The surface this binder covered was mostly helical, with nonpolar side chains set among many charged ones. It belonged to an AIG1-type G domain-containing protein from Biomphalaria, and the binder was a helical miniprotein of 63 residues. All structures and binding effects here were predicted by computer, not measured in a lab.

Target sequence: MNQLNFLLIGTSGNGISSLGNTILGQKYFKTSNNLLSNDCIAVKGVSHREDCLITVVDIPGIDTDNKNVDALKSFKALIQEALRLCEDGFTAIVFVLQFCSRYTRQEQETLKLIKATLGESVIAKSTICAFTHGDLYKHESESFETWCRSQKGNIQNFLTECNYRCLLFDNKTKDDLDQQKQLQKLLDLTDQTDRYSLNQFLSAEKERKSLEEEISSPILAQEAS

Starting binder: MRERYRELQEKYGSRAYIYFEIAVDIFNRLHGHGHGDDDDDEAEEALMRLFEQVAEAAERARQ

In silico complex, binder last:
Amino acid sequence: MNQLNFLLIGTSGNGISSLGNTILGQKYFKTSNNLLSNDCIAVKGVSHREDCLITVVDIPGIDTDNKNVDALKSFKALIQEALRLCEDGFTAIVFVLQFCSRYTRQEQETLKLIKATLGESVIAKSTICAFTHGDLYKHESESFETWCRSQKGNIQNFLTECNYRCLLFDNKTKDDLDQQKQLQKLLDLTDQTDRYSLNQFLSAEKERKSLEEEISSPILAQEAS
Amino acid sequence: MRERYRELQEKYGSRAYIYFEIAVDIFNRLHGHGHGDDDDDEAEEALMRLFEQVAEAAERARQ
């Protein structure tokens, strides 16, 4: 049986938990629309679909406009918990965007935080971009793949970096064939990703610590004099 | 202060988050983890100076 593990990451409000439920094929993750919740934990769901054992880890949506002091430290704790829940690591990291949303500054800051935490290569090597609200796309004159390749600016830079590993989800469809096609597209994209595991996380952490040691010594020596 | 933080985020991209974490770690080593006033503007300015110092030093190391 093929085993596929997904970590879902994105900005708050992009339908992350709803996508997780669609991938699992069941209503497992809570999807409150007006969260003032303190649920700051990773949650794992498991299901059997399409002759695969599918694992999804859902984490809280990221809010980089929160003016707390250390977004990196907080996000590292969530990633450590996600890796603990899924010891074999993740077949792919799934970055969740809304289809009709503008690619906002908050989305761009979220990607910067992801790279800072998981490593500069994570988008290029391990990330699939999932657009939600695919029900709105049916009114476009172009295929979704053409739409993706026509994007300009900062979203173009992101899509180029992830090598256009992108797909569209309609979380509201009740058509079994549509659901199967959406899931199969996600599964096919995992052929293009490198697994992201604890080793990659620790390598990124080692790089951060090496830089810190190089920078800290001169500054601390100045303050001691 | 929040405007200056955002300016550094724009300037250094993803590296800004790394530099800020380093600055926080240095700040804590210099000033301890002890109690302080919630509205200590002096501490916030010191942290922001460290953020700038760390960012400049890190960027030199990259060249």
């Amino acid at each position: 049986m093929n085993q596929l593990n997904f970590l879902l990451i994105g900005t708050s409000g992009n339908g992350i938990s709803s996508l997780g439920n669609t991938i699992l094929g069941q209503k497992y993750f809570k999807t409150s629309n007006n969260l003032l919740s303190n649920d700051c934990i990773a949650v794992k769901g498991v299901s059997h679909r399409e002759d695969c054992l599918i694992t999804v880890v859902d984490i809280p949506g990221i809010d980089t406009d929160n003016k707390n002091v250390d977004a990196l430290k907080s996000f590292k704790a969530l990633i450590q918990e996600a890796l603990r829940l899924c010891e074999d690591g993740f077949t792919a990291i799934v970055f969740v965007l809304q289809f009709c949303s503008r690619y906002t500054r908050q989305e761009q800051e979220t990607l910067k935080l992801i790279k800072a935490t998981l490593g500069e290569s994570v988008i290029a090597k391990s990330t699939i971009c999932a657009f939600t609200h695919g029900d709105l796309y049916k009114h476009e004159s172009e295929s979704f793949e053409t739409w993706c390749r026509s994007q300009k600016g900062n979203i173009q830079n992101f899509l180029t970096e992830c090598n256009y590993r992108c797909l569209l989800f309609d979380n509201k469809t009740k058509d079994d064939l549509d659901q199967q096609k959406q899931l199969q597209k996600l599964l096919d994209l995992t052929d293009q990703t490198d697994r992201y595991s604890l080793n990659q996380f620790l390598s990124a952490e080692k790089e951060r610590k090496s830089l810190e040691e190089e920078i800290s010594s001169p500054i601390l020596a100045q303050e001691a004099s | 202060m929040r405007e200056r933080y955002r300016e550094l985020q724009e300037k250094y991209g993803s590296r800004a988050y790394i530099y800020f974490e380093i600055a926080v770690d240095i700040f804590n080593r210099l000033h301890g983890h002890g109690h302080g006033d919630d509205d200590d503007d002096e501490a916030e300015e010191a942290l922001m100076r460290l953020f700038e110092q760390v960012a400049e030093a890190a960027e030199r190391a990259r060249q």

Each round mutated the best design so far, called the reference. Below, residues numbered up to 63 are the binder's, and all higher numbers are the target's.

## Round 1: Q9, L30 and A58

The mutations were Q to M at position 9, L to F at 30 and A to M at 58. Q9 had grazed R105, E109 and K112, L30 had rested on L220 and E223, and A58 on L211 and I215. With these introduced, we saw far looser predicted binding.

F30 added A224 and M58 kept its partners, but helix 2 traded contacts, gaining V69 and K73 while losing L211 and S216. The bulkier residues may have shifted it, though no single mutation could be blamed.

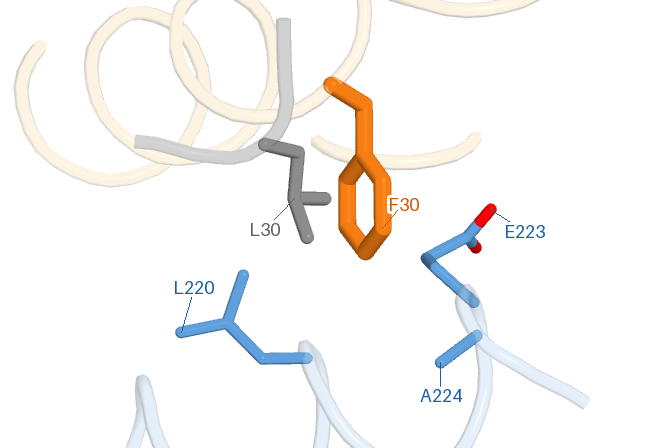
L to F at position 30 near L220, E223 and A224, with the old side chain gray, the new one orange and target residues blue. These views use one predicted model apiece and draw its polar contacts as dashes; some don't hold up in repeat predictions, and the text doesn't count them.

## Round 2: R6, Q9 and Y17

This round combined R to K at position 6, Q to G at 9 and Y to W at 17. R6 had sat near the like-charged R105, and Q9 had made only glancing contact. Y17, in helix 2, had packed against A71, K112 and L113 and hydrogen-bonded to E109. Together, the changes lowered predicted affinity.

W17 added T64 and A116 but lost the hydrogen bond, while K6 and G9 hardly reached the target. The lost bond, or glycine loosening helix 1, might explain the decline.

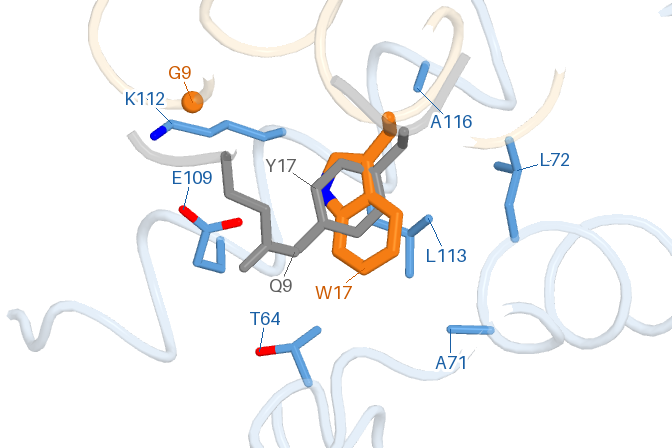
Y to W at position 17 and Q to G at 9, near target E109, K112 and L113.

## Round 3: L30

L to I at position 30 reshaped the side chain lying on L220 and E223. For this variant, computed affinity held about steady, and the reference stayed. Isoleucine met the same partners, suggesting that either branching pattern fitted.

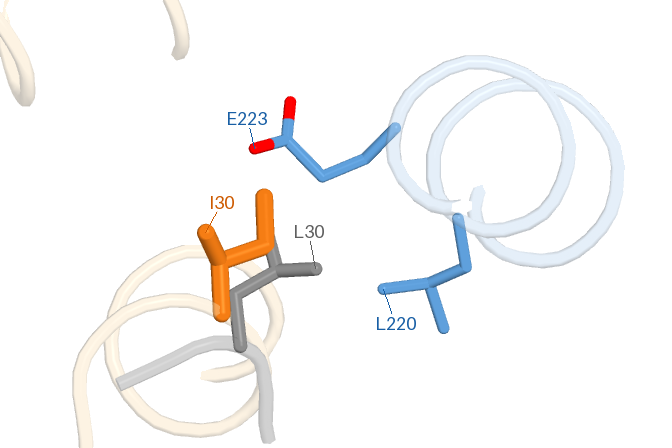
L to I at position 30, beside target L220 and E223.

## Round 4: S14

S to A at position 14 replaced a helix 2 serine that touched K112 and hydrogen-bonded to E120. The prediction left the binder about as potent as the reference, so serine stayed. Alanine lost the bond but lay against K112 and K115, perhaps an even trade.

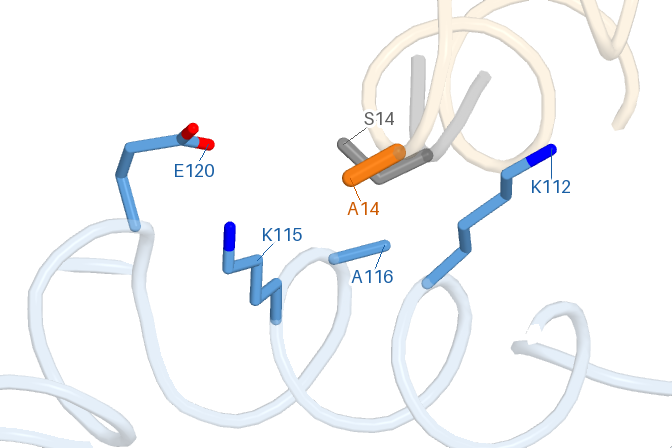
S to A at position 14, with target K112, K115, A116 and E120.

## Round 5: Q53

Q to K at position 53 changed a helix 3 residue that skimmed I219 and Q222. The variant was predicted to perform on par with the reference and was not kept. K53 formed a salt bridge with E223, but exposed charge pairs often gain little because water competes for them.

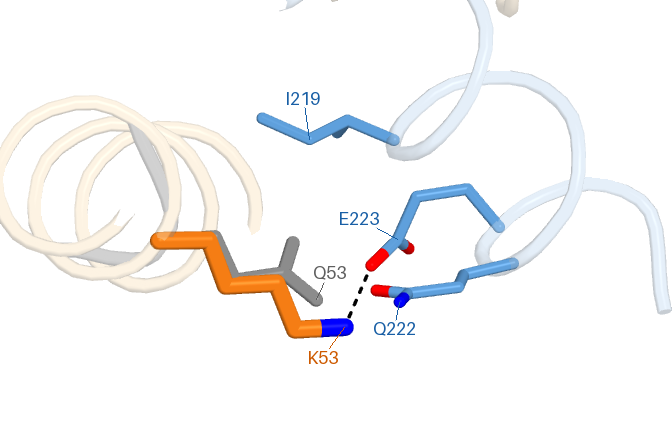
Q to K at position 53, near target I219, Q222 and E223.

## Round 6: Y17, I18 and A58

Next came Y to F at position 17, I to A at 18 and A to M at 58. Y17 had bonded to E109, I18 had pressed on A116 and R208, and A58 on L211 and I215. The modelled result was much looser binding.

The binder could not be placed reliably, so its new contacts were unknown. Losing the hydroxyl, shrinking position 18 or crowding position 58 could each have contributed.

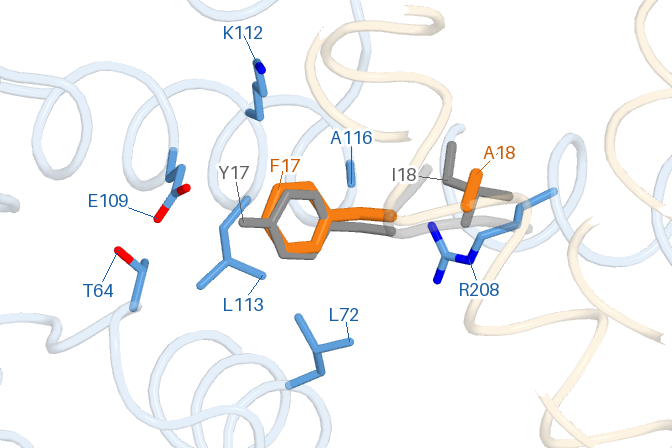
Y to F at position 17 and I to A at 18, near target E109, A116 and R208.

## Round 7: L50

L to M at position 50 altered a helix 3 residue just within reach of I219. This left expected affinity essentially unchanged, and leucine remained. Methionine settled against I219, apparently too modest a gain to matter.

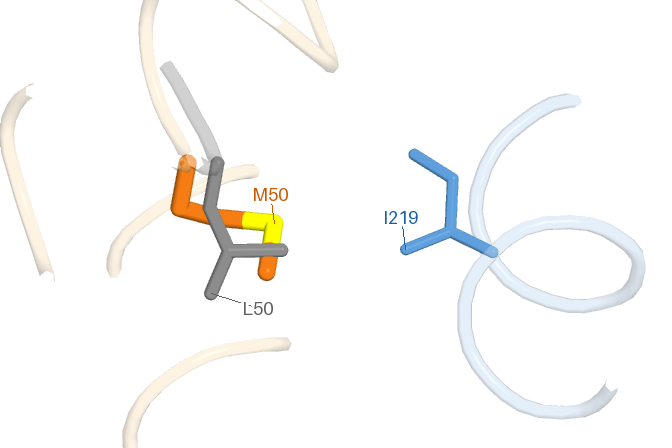
L to M at position 50, beside target I219.

## Round 8: R6, Y17 and I26

The mutations were R to M at position 6, Y to H at 17 and I to L at 26. R6 had neighbored R105, Y17 had engaged the patch around E109 and L113, and I26 had lain on S216 and I219. Predicted affinity declined sharply.

No dependable arrangement emerged. Histidine, smaller and more polar than tyrosine, may have filled its site poorly, but its effect was not isolated.

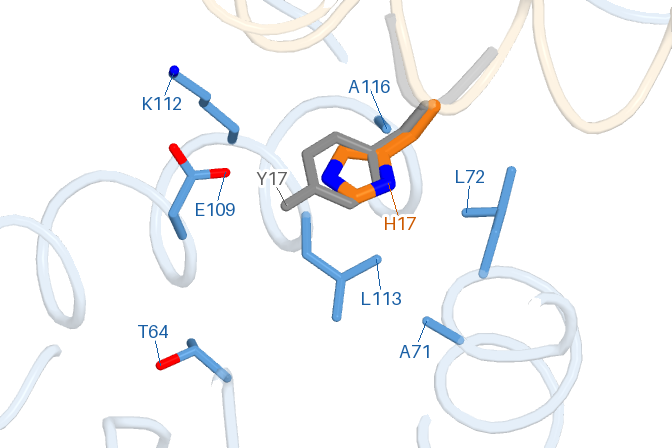
Y to H at position 17, among target A71, E109, K112 and L113.

## Round 9: Y17

Y to A at position 17 removed the ring that contacted A71, K112 and L113, along with the hydroxyl bonded to E109. This was predicted to make the binder far less potent than the reference.

Alanine only brushed L72 and A116. The tyrosine probably served as an anchor in this design, and new packing between Q9 and K112 did not make up for it.

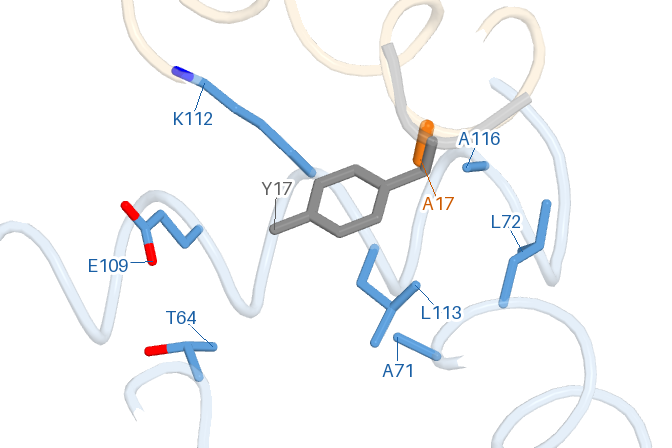
Y to A at position 17, near target L72, E109, L113 and A116.

## Round 10: N28

N to R at position 28 lengthened a helix 2 residue that had no lasting contact with the target. The variant performed better in the predictions and became the reference.

R28 formed a salt bridge with D70 in a target loop. Arginine's reach and positive charge likely supplied a new attachment that outweighed its closeness to the positive K73.

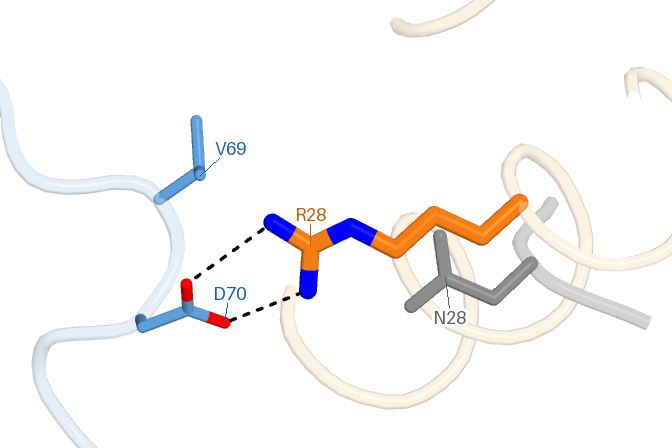
N to R at position 28, beside target V69 and D70.

## Round 11: E21

E to W at position 21 replaced a helix 2 glutamate that leaned on L72 and formed a salt bridge with K76. With tryptophan in place, we saw much weaker computed binding.

W21 touched L72 and R208, but the salt bridge was gone. A large neutral ring seemed a poor substitute for an acid in these positively charged surroundings.

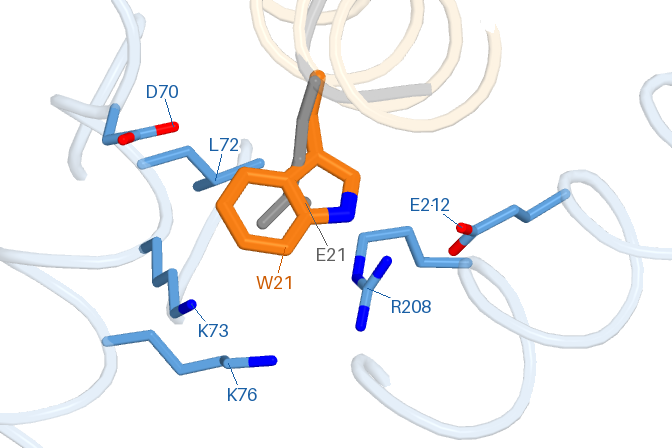
E to W at position 21, among target L72, K73, K76 and R208.

## Round 12: Q9, E10 and D25

This round joined Q to S at position 9, E to D at 10 and D to N at 25. In the reference, Q9 hydrogen-bonded to E109, E10 grazed K112, and D25 sat near the like-charged E212. The combination raised predicted affinity, and all three joined R28 in the new reference.

S9 hydrogen-bonded to E109 and K112, D10 formed salt bridges with R105 and K112 despite the nearby E109, and N25 hydrogen-bonded to E212. Better polar pairing and less repulsion at E212 plausibly helped, but the credit belonged to the set.

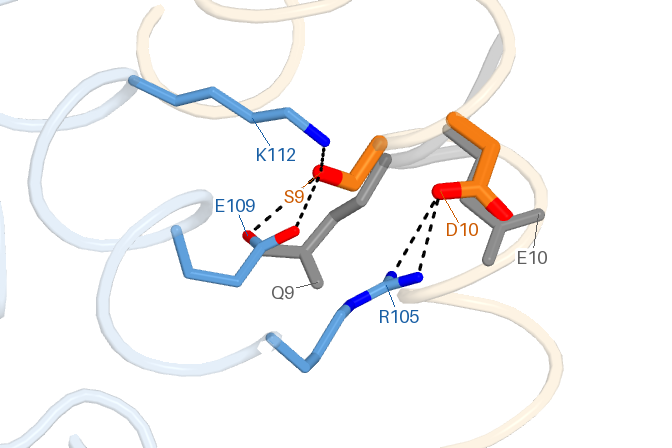
Q to S at position 9 and E to D at 10, with target R105, E109 and K112.

## Round 13: Y17, E21 and N25

The mutations were Y to A at position 17, E to D at 21 and N to D at 25. Y17 had contacted E109, K112 and L113, E21 had met L72 and K76, and N25 had bonded to E212. Modelled affinity held roughly steady, and the reference stayed.

A17 again made little contact, but D21 and D25 each formed salt bridges with K73 and R208, and helix 2 gained packing elsewhere. These gains may have offset the missing tyrosine, so costly in round 9.

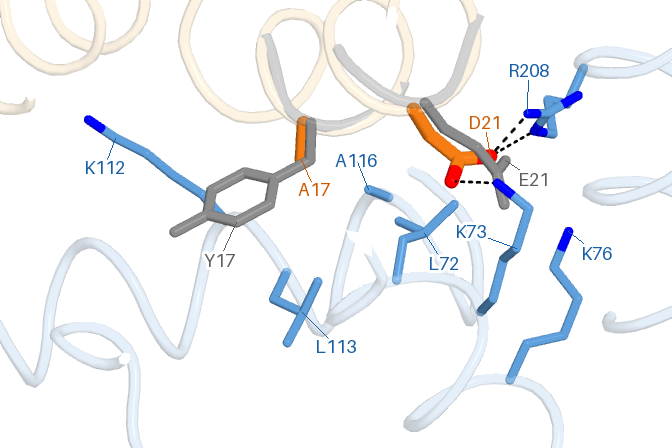
E to D at position 21 and Y to A at 17, near target L72, K73 and R208.

## Round 14: Y17, E21 and A58

Y to Q at position 17 came with E to W at 21 and A to I at 58. Y17 had bonded to E109, E21 had paired with K76, and A58 had nestled against L211 and I215. The changes rendered the binder far less potent in the predictions.

Its position on the target was uncertain. W21 had already been damaging alone, so the other mutations' share could not be judged.

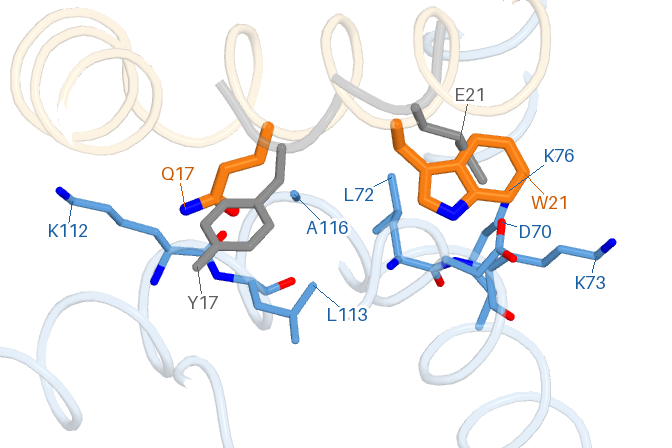
E to W at position 21 and Y to Q at 17, overlaid on the earlier design's pose near target L72, K76 and K112.

## Round 15: F20

F to M at position 20 exchanged a helix 2 ring resting on V69 for a flexible chain. The variant's computed performance about matched the reference, which was retained. Methionine also covered V69, suggesting that this loop contact did not require an aromatic ring.

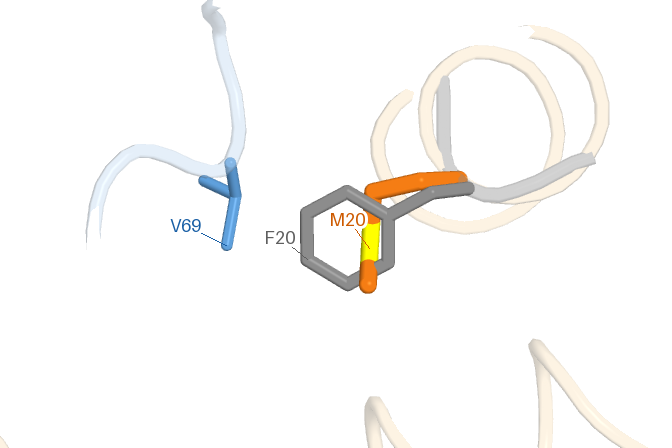
F to M at position 20, beside target V69.

## Round 16: Y17, I22 and V54

The mutations were Y to H at position 17, I to D at 22 and V to L at 54. Y17 had engaged E109, K112 and L113, I22 had packed against L211 and E212, and V54 against I215. Introducing them gave far looser predicted binding.

There was no trustworthy complex to inspect. An acid beside the greasy L211 and negative E212 was a plausible problem, though the other changes might also have hurt.

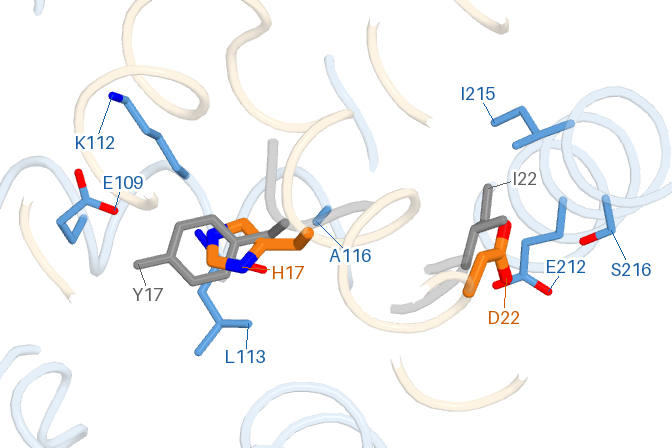
Y to H at position 17 and I to D at 22, near target E109, L113, E212 and I215.

## Round 17: R6

R to L at position 6 removed a helix 1 charge lying against the similarly positive R105. It kept expected affinity about the same and was not adopted. L6 packed against R105 and E109 and made a backbone hydrogen bond with R105. These contacts did not explain the lack of gain.

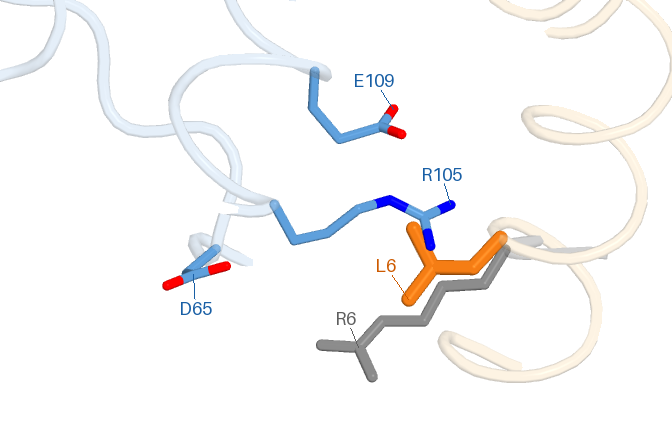
R to L at position 6, with target D65, R105 and E109.

## Round 18: I18, E21 and L47

This round combined I to L at position 18, E to K at 21 and L to E at 47. I18 had rested on A116 and R208, E21 had paired with K76, and L47 had skimmed V69. Predicted affinity fell steeply, and the reference stood.

No convincing bound structure was found. Reversing the charge beside K76 could have caused repulsion, although that mutation was not tested alone.

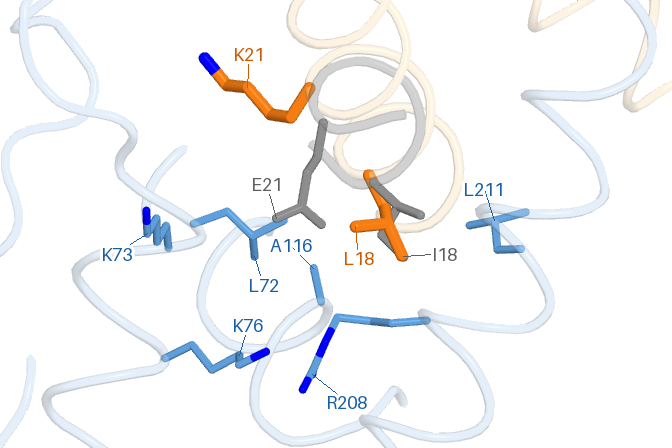
I to L at position 18 and E to K at 21, near target K73, K76, A116 and R208.

## The resulting design

The best design came from round 12, carrying S9, D10, N25 and R28, and was predicted to bind far better than the start.

Final binder: MRERYRELSDKYGSRAYIYFEIAVNIFRRLHGHGHGDDDDDEAEEALMRLFEQVAEAAERARQ

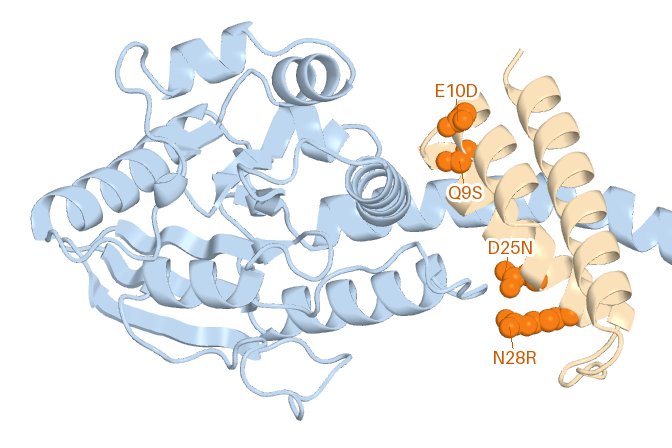
The whole final complex, with the target pale blue, the binder pale orange and side chains changed from the start as orange spheres.

## What this target wanted

The predictions favored an interface carried by helix 2, with tyrosine at 17 against K112, L113 and E109, and an acid at 21 near K76. Nonpolar residues at 18, 19, 20, 22, 26 and 30 supplied packing, while the compact V54, A57 and A58 of helix 3 covered I215. Around that core, the preferred residues were arginine at 28 to reach D70 and, as a group, serine at 9, aspartate at 10 and asparagine at 25.

The swaps tried singly at 6, 14, 20, 30, 50 and 53 made little computed difference. The predictions argued most clearly against tryptophan at 21 and against removing Y17 without compensating contacts. Lysine at 21, an acid at 22 and extra bulk at 58 also looked worth avoiding, though those warnings came only from combined mutations.